The target is a bacterial RNA polymerase sigma-70 region 2 domain-containing protein.

Target sequence: MSRGDEAAFRDLLARYRSTMYETAYAALLDPEQVDATVADAFAEARRTAAGFLDSLGSVSGWLTHLTRLCIAARRRSGRPAT

Starting antibody Fv (heavy chain H:, light chain L:, each numbered sequentially): VH: EVKLLESGGGLVKPGGSLKLSCTASGIDFGLRVMSWVRQIPEKRLEWVASIFPTGNTHYPDSVAGRFTISRDNVRNILYLQMSSLRSEDTALYYCARDMTFDYWGQGTLVTVSS VL: DIVMTQAAFSNPVTLGTSASISCRSTKSLVNEYGITNLYWYLQKPGQSPQLLIYQLSNRASGVPNRFSSSGSGTDFTLRISRVEAEDVGVYYCAQVSYSSVTFGGGTKLEIK

All structures and outcomes here are model predictions, and none comes from an experiment.

The first mutant combines H:D98S, L:Y33F, L:I35G and L:Y98T. H:Asp98 in CDR-H3 hydrogen-bonds to target Tyr25. On the light chain, L:Tyr33 lies against target Ala27 and Ile71, L:Ile35 against Arg75, and L:Tyr98 against Glu22 and Ala26. The predicted interaction suffers badly, and no reliable pose emerges. Trimming so many contacting side chains at once probably costs too much. The starting design remains the template, the best design so far.

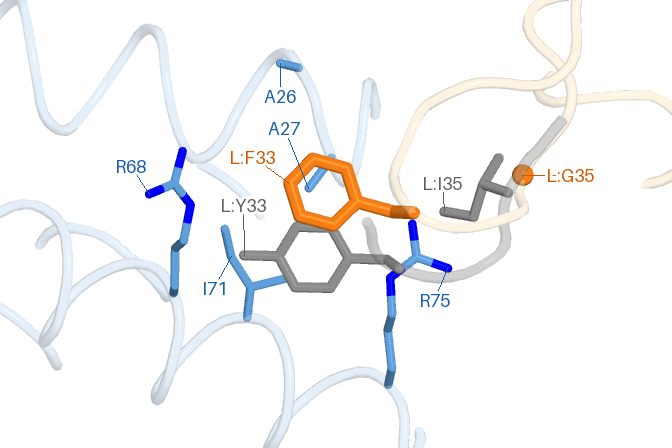
L:Y33F and L:I35G near target Ala27, Ile71 and Arg75, with old side chains gray, new ones orange and target residues blue. Here and below, any dashes link polar atoms that lie close in one sampled model; the text counts only contacts that most of the models share.

Next come H:G30A, H:R32Q, L:E32D and L:V96A. H:Gly30 and L:Val96 have no steady contact, H:Arg32 grazes target Pro31, and L:Glu32 forms a salt bridge with target Arg68. Bottom line: poorer predicted binding. The model cannot place this mutant with confidence. A shorter aspartate may struggle to reach Arg68, though any of the swaps could be responsible.

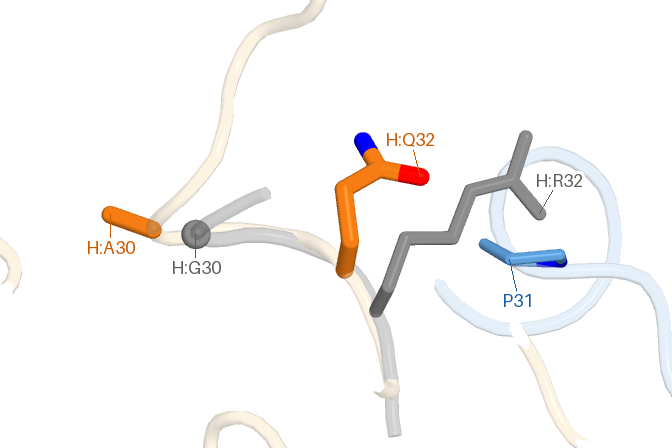
H:R32Q and H:G30A with target Pro31.

H:D102K reverses a charge in CDR-H3, at a position with no steady target contact. This mutant should bind more tightly than the template, and it takes over that role. The lysine makes no steady contact either, but H:Arg32 gains a salt bridge to target Asp35, H:Asp98 meets Pro31 and L:Val96 meets Leu29, while L:Tyr98 leaves Glu22. The effect looks indirect: the swap may adjust the loop, or better complement an acidic stretch of the target (Asp30, Glu32, Asp35).

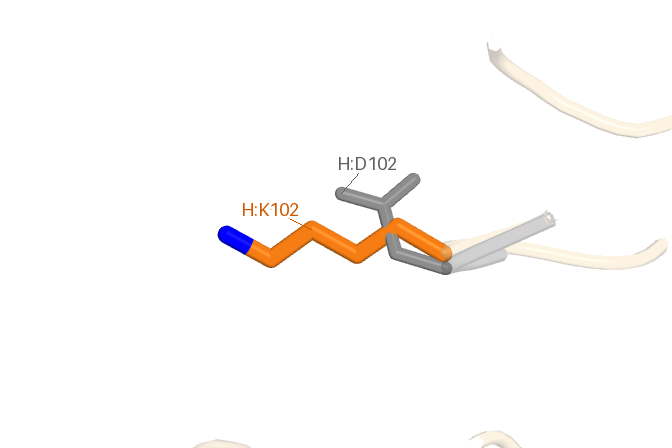
H:D102K, with the old binder laid onto the new pose and no target residue close enough to draw.

Now take H:R32E, H:R97L, L:N31T and L:I35M. H:Arg32 holds target Pro31 and Asp35, and H:Arg97 brushes target Pro31 and Glu32. L:Asn31 hydrogen-bonds to the backbone of Ala27, and L:Ile35 rests on Arg75. With these swaps built in, the target is expected to find the antibody a much looser partner. There is no dependable pose to inspect, but a glutamate facing Asp35 would turn attraction into repulsion, making H:R32E a reasonable suspect.

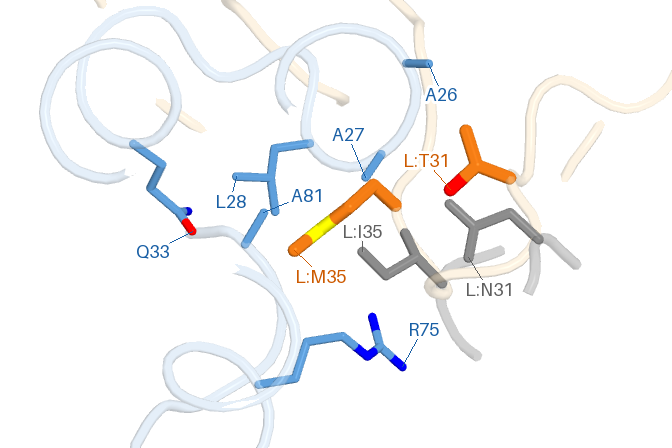
L:I35M and L:N31T near target Ala27, Leu28 and Arg75.

Another mutant carries H:T54S, H:R97I, L:Y33H and L:G34P. H:Thr54 in CDR-H2 contacts target Ser18 and Tyr21 and hydrogen-bonds to Glu22, while H:Arg97 is peripheral. L:Tyr33 covers target Ala27 and Ile71, and L:Gly34 just reaches Arg75. The prediction is a large step back from the template, with the docking left uncertain. Proline cannot adopt many of glycine's backbone angles and might distort CDR-L1, although its effect is not isolated here.

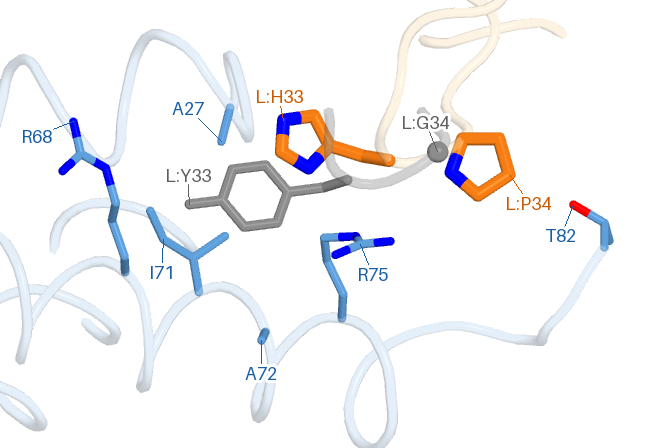
L:Y33H and L:G34P near target Ala27, Ile71 and Arg75.

H:V33L alters only the CDR-H1 valine that sits against target Tyr25. The modelled interaction suffers severely, and no convincing complex forms. Leucine is just one carbon larger but branches farther from the backbone, which suggests that the space beside Tyr25 is particular about shape.

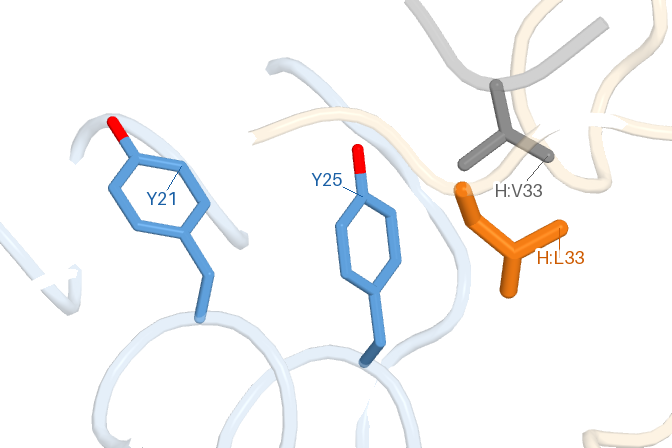
H:V33L with target Tyr21 and Tyr25.

H:D98Y replaces the aspartate that hydrogen-bonds to target Tyr25 and touches Pro31. The bottom line is much poorer predicted binding. The new tyrosine finds no steady partner, H:Met99 loses its backbone hydrogen bond to Tyr25, and L:Val96 leaves Leu29. Fresh contacts from H:Leu31 to target Arg17 and Tyr21, and from L:Tyr98 to Glu22, do not compensate. A bulky ring probably cannot fit where the small carboxylate meets Tyr25.

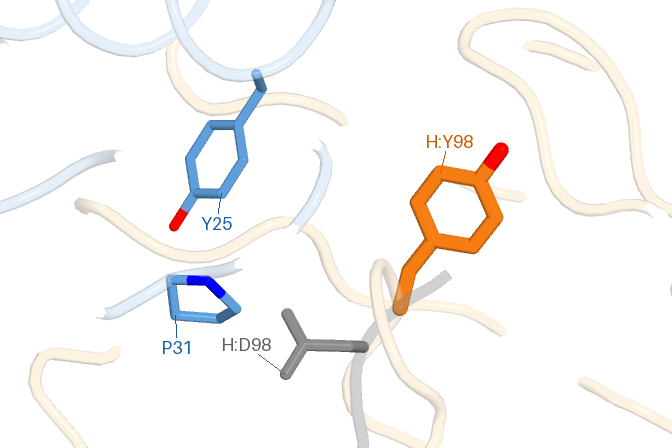
H:D98Y with target Tyr25 and Pro31.

L:Y39M swaps the light-chain tyrosine lying against target Leu29. This mutant is expected to bind less tightly than the template. Methionine makes no steady contact, and the pose shifts. H:Leu31 and H:Pro53 pick up contacts around target Arg17, Ser18 and Tyr21, while H:Arg32 comes off Pro31, H:Phe52 off Tyr25 and H:Asn56 off Glu22. The rigid ring seems to help seat the target in a way that a flexible chain cannot.

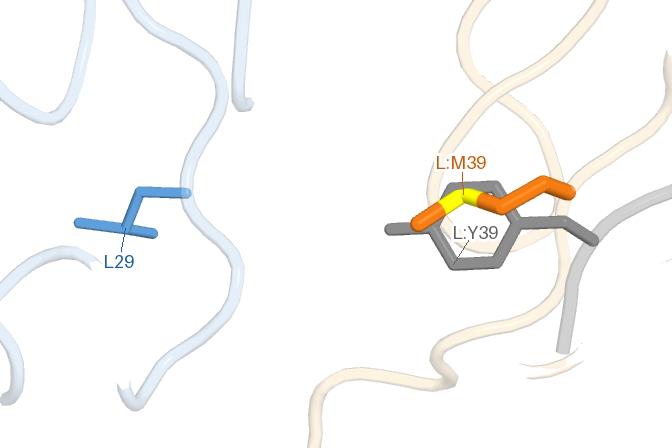
L:Y39M with target Leu29.

H:V33N and L:Y33F change the valine against target Tyr25 and the tyrosine against target Ala27 and Ile71. The target should find this a far looser partner, and the model settles on no trustworthy pose. Asparagine is a polar substitute at an already sensitive hydrophobic contact, but the missing light-chain hydroxyl could matter too.

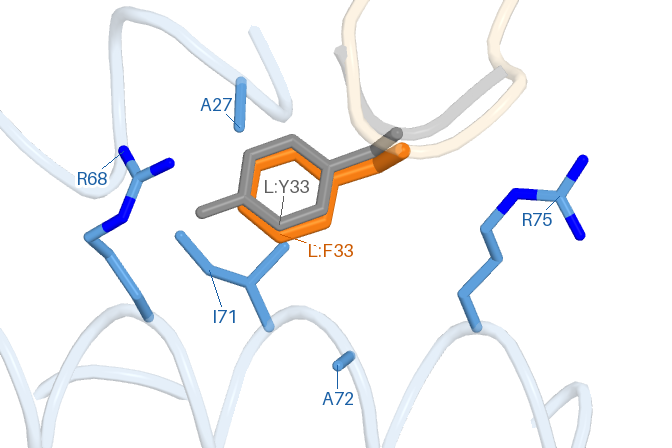
L:Y33F near target Ala27, Ile71 and Arg75.

Consider H:T54V with H:R97K. The threonine contacts target Ser18 and Tyr21 and hydrogen-bonds to Glu22, and the arginine skims target Pro31 and Glu32. Against the template, this is a predicted regression. H:Val54 lies along Ser18, Thr19 and Glu22, with a backbone-mediated hydrogen bond to Glu22, while H:Lys97 has no steady contact. H:Leu31 gains Arg17 and Tyr21, but the H:Met99 bond to Tyr25 disappears. Valine matches threonine's shape without its hydroxyl, which may matter beside a glutamate, though H:R97K could share the blame.

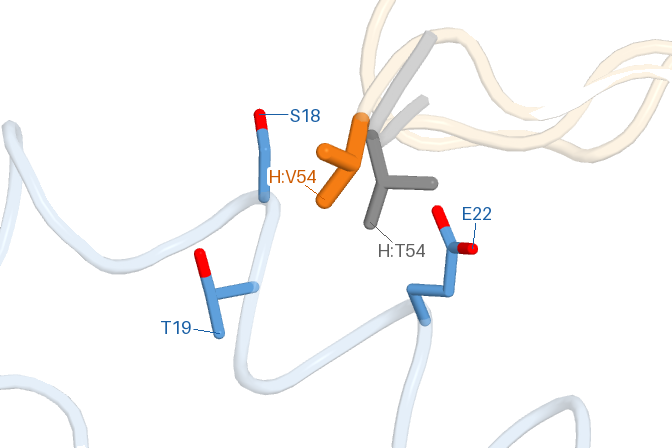
H:T54V with target Ser18, Thr19 and Glu22, the old binder laid onto the new pose.

H:T54I comes with L:N31V, L:G34Y and L:Y39V. Besides that same threonine, these replace the asparagine bonded to target Ala27, the glycine near Arg75 and the tyrosine on Leu29. The computed interaction suffers. H:Ile54 still reaches Ser18 and Glu22, but none of the new light-chain residues holds a contact. The pose moves, giving H:Asp28 a salt bridge to target Arg17 and breaking the H:Met99 bond to Tyr25. Losing light-chain support plausibly lets the antibody slide toward Arg17.

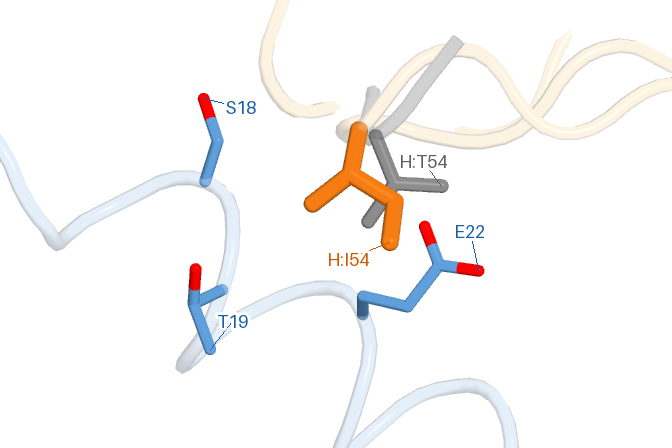
H:T54I with target Ser18, Thr19 and Glu22, the old binder laid onto the new pose.

H:R97H and L:I35E replace the arginine at the edge of target Pro31 and the isoleucine against Arg75. In short, predicted binding is much poorer, with no well-defined pose. Glutamate looks like a natural partner for Arg75, but it gives up hydrophobic surface and is costly to bury. The histidine's share of the loss is unknown.

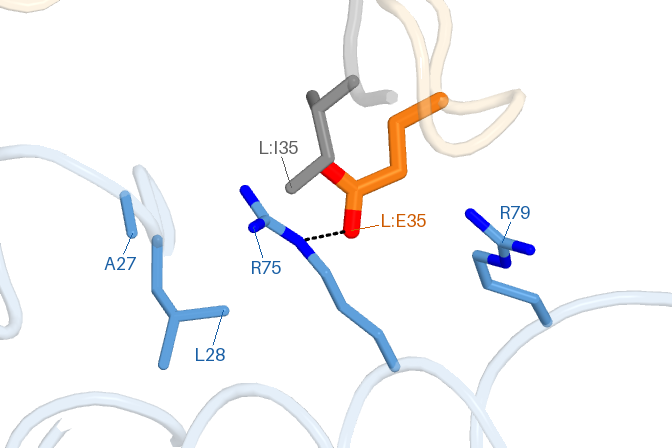
L:I35E near target Ala27, Leu28, Arg75 and Arg79.

H:F52V changes the CDR-H2 phenylalanine that spans target Tyr21, Glu22 and Tyr25. The mutant should bind more weakly than the template. Valine only grazes Glu22, so it is probably too short to bridge these neighboring helical turns.

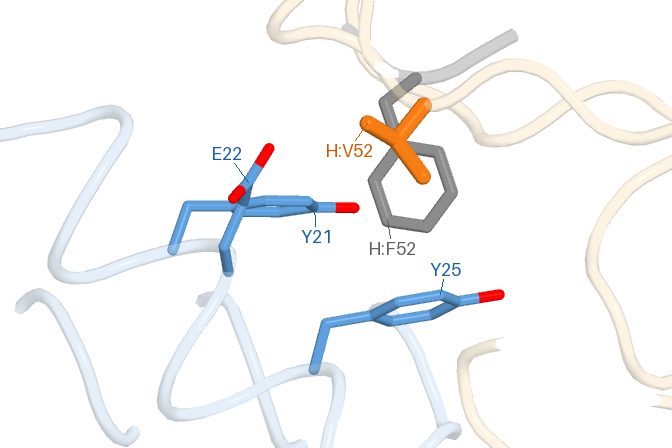
H:F52V with target Tyr21, Glu22 and Tyr25.

H:F52I puts isoleucine in place of that same ring. The target is predicted to find this a much looser partner than the template. H:Ile52 contacts only Glu22. H:Pro53 gains Tyr25 and H:Met99 gains Leu29, but the H:Met99 backbone bond to Tyr25 goes, as does H:Asn56's packing against Glu22. Both swaps suggest that the flat aromatic face matters, though the contacts don't clearly explain why the larger isoleucine fares worse than valine.

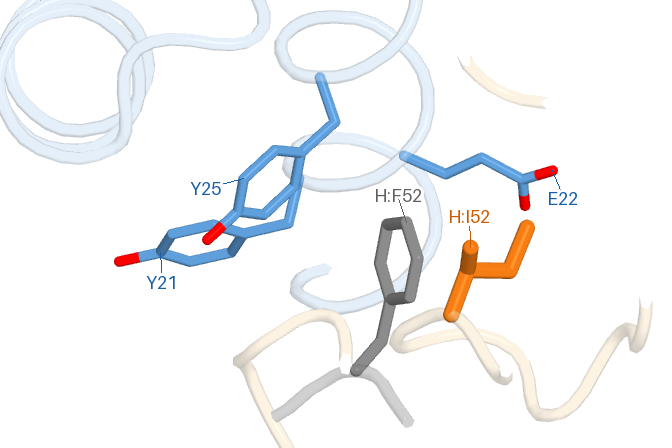
H:F52I with target Tyr21, Glu22 and Tyr25.

H:V33I and H:T100K alter the valine on target Tyr25 and a CDR-H3 threonine that lightly touches Leu29. The model marks this as a step down from the template. H:Ile33 keeps Tyr25, and H:Lys100 gains a salt bridge to target Asp30 and a contact with Pro31. However, Tyr25 loses both H:Phe52 and the H:Met99 backbone bond. Either larger side chain could be disturbing that cluster, which seems to outweigh the new salt bridge.

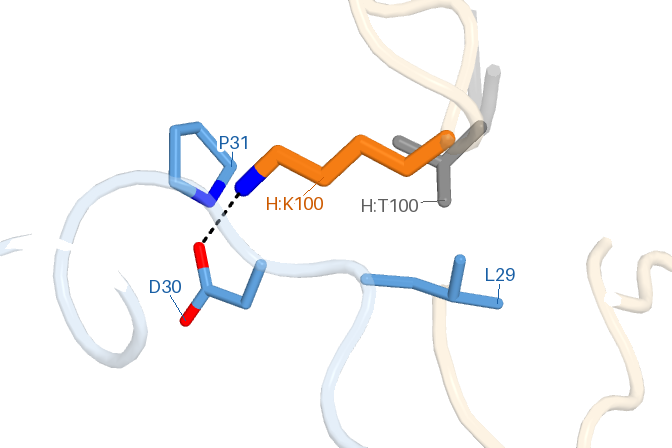
H:T100K with target Leu29, Asp30 and Pro31.

H:P53Q and H:T100E replace the CDR-H2 proline against target Tyr21 and the threonine near Leu29. The predicted interaction benefits, making this the template. H:Gln53 stretches across Ser18, Tyr21 and Glu22 and adds a backbone-mediated hydrogen bond to Glu22. H:Glu100 touches Pro31 and hydrogen-bonds to Tyr25, which H:Asp98 stops doing. H:Leu31 gains Arg17 and Tyr21, and H:Thr54 gains Thr19. Glutamine offers more reach than proline and frees a backbone NH, which may suit this polar helix face, but the swaps cannot be credited separately.

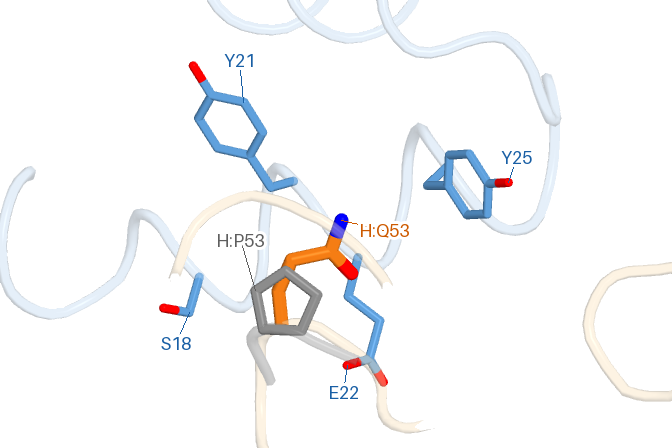
H:P53Q with target Ser18, Tyr21, Glu22 and Tyr25, the old binder laid onto the new pose.

Then come H:L31V, H:R97F, H:E100T and L:V96A. H:Leu31 lies on target Arg17 and Tyr21, and H:Glu100 engages Tyr25 and Pro31. H:Arg97 and L:Val96 merely brush Pro31 and Leu29, respectively. The upshot is improved predicted binding, and the whole set carries forward. H:Val31 keeps Tyr21, while H:Thr100 and L:Ala96 make only faint contacts. H:Phe97, H:Arg32 and H:Lys102 all settle against Pro31, and H:Asp98 recovers its bond to Tyr25. Aromatic rings pair well with proline, so H:Phe97 is a plausible contributor, and glutamate at H:100 is evidently dispensable in this setting.

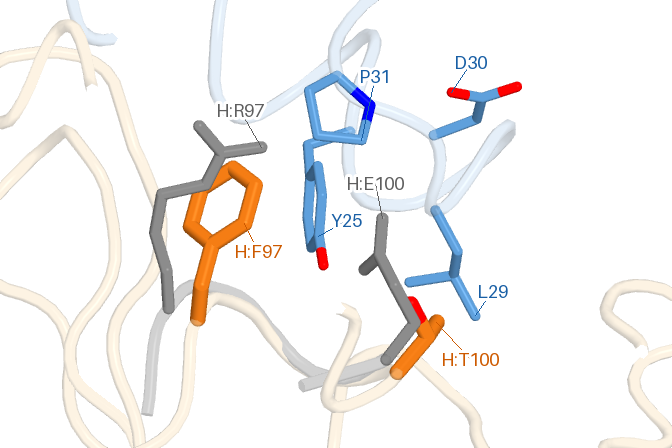
H:E100T and H:R97F with target Tyr25, Leu29, Asp30 and Pro31.

H:V33F, H:Q53K, H:T54L and H:K102N change the valine on target Tyr25, the glutamine and threonine hydrogen-bonded around Ser18 and Glu22, and the lysine on Pro31. This mutant should bind far less tightly than the template, and its placement is unresolved. Phenylalanine may crowd Tyr25, and leucine has no hydroxyl to offer Glu22, but neither explanation is tested alone.

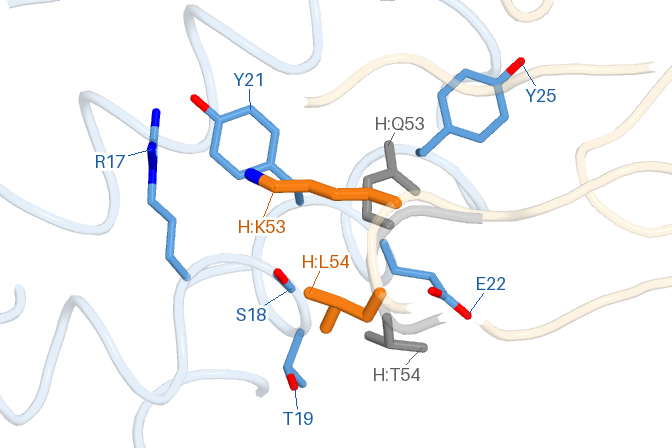
H:Q53K and H:T54L near target Ser18, Tyr21 and Glu22, the mutant laid onto the earlier design's pose.

The best design overall carries H:L31V, H:P53Q, H:R97F, H:D102K and L:V96A, with H:Thr100 restored. It has a confidently modelled interface and is predicted to bind far better than the start.

Final sequence: VH: EVKLLESGGGLVKPGGSLKLSCTASGIDFGVRVMSWVRQIPEKRLEWVASIFQTGNTHYPDSVAGRFTISRDNVRNILYLQMSSLRSEDTALYYCAFDMTFKYWGQGTLVTVSS VL: DIVMTQAAFSNPVTLGTSASISCRSTKSLVNEYGITNLYWYLQKPGQSPQLLIYQLSNRASGVPNRFSSSGSGTDFTLRISRVEAEDVGVYYCAQASYSSVTFGGGTKLEIK

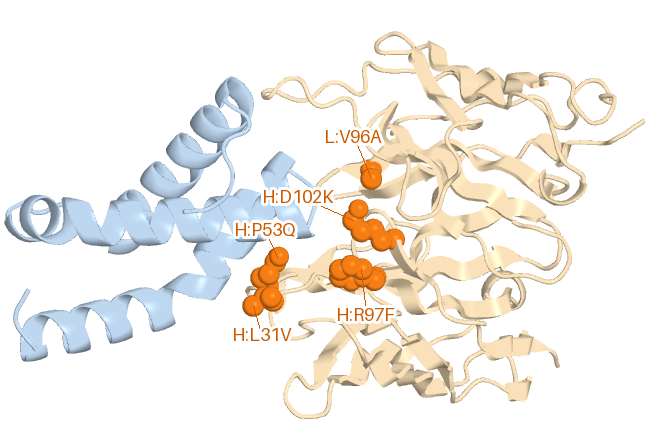
The whole final complex, with the target pale blue, the binder pale orange and side chains that differ from the start as orange spheres.

The predictions favor a close fit around target Tyr25: valine at H:33, an aromatic ring at H:52, a small hydrogen-bonding aspartate at H:98, and an undisturbed H:Met99 backbone. Along target Ser18 to Glu22, they favor the polar H:Gln53, H:Thr54 and H:Asn56. Target Pro31 accommodates H:Phe97 and H:Lys102, with H:Arg32 pairing with nearby Asp35.

On the light chain, the favored designs keep L:Asn31 for the Ala27 backbone, L:Tyr33 and L:Ile35 against the patch formed by target Ala27, Leu28, Ile71 and Arg75, and L:Tyr98 at Glu22 and Ala26. Those positions change only in combinations, so the evidence is weaker than for keeping tyrosine at L:39.

The models argue against extra bulk at H:33 or H:98, and against small aliphatic replacements at H:52. They also disfavor trading the hydrogen bonds to Tyr25 for a new salt bridge at the rim.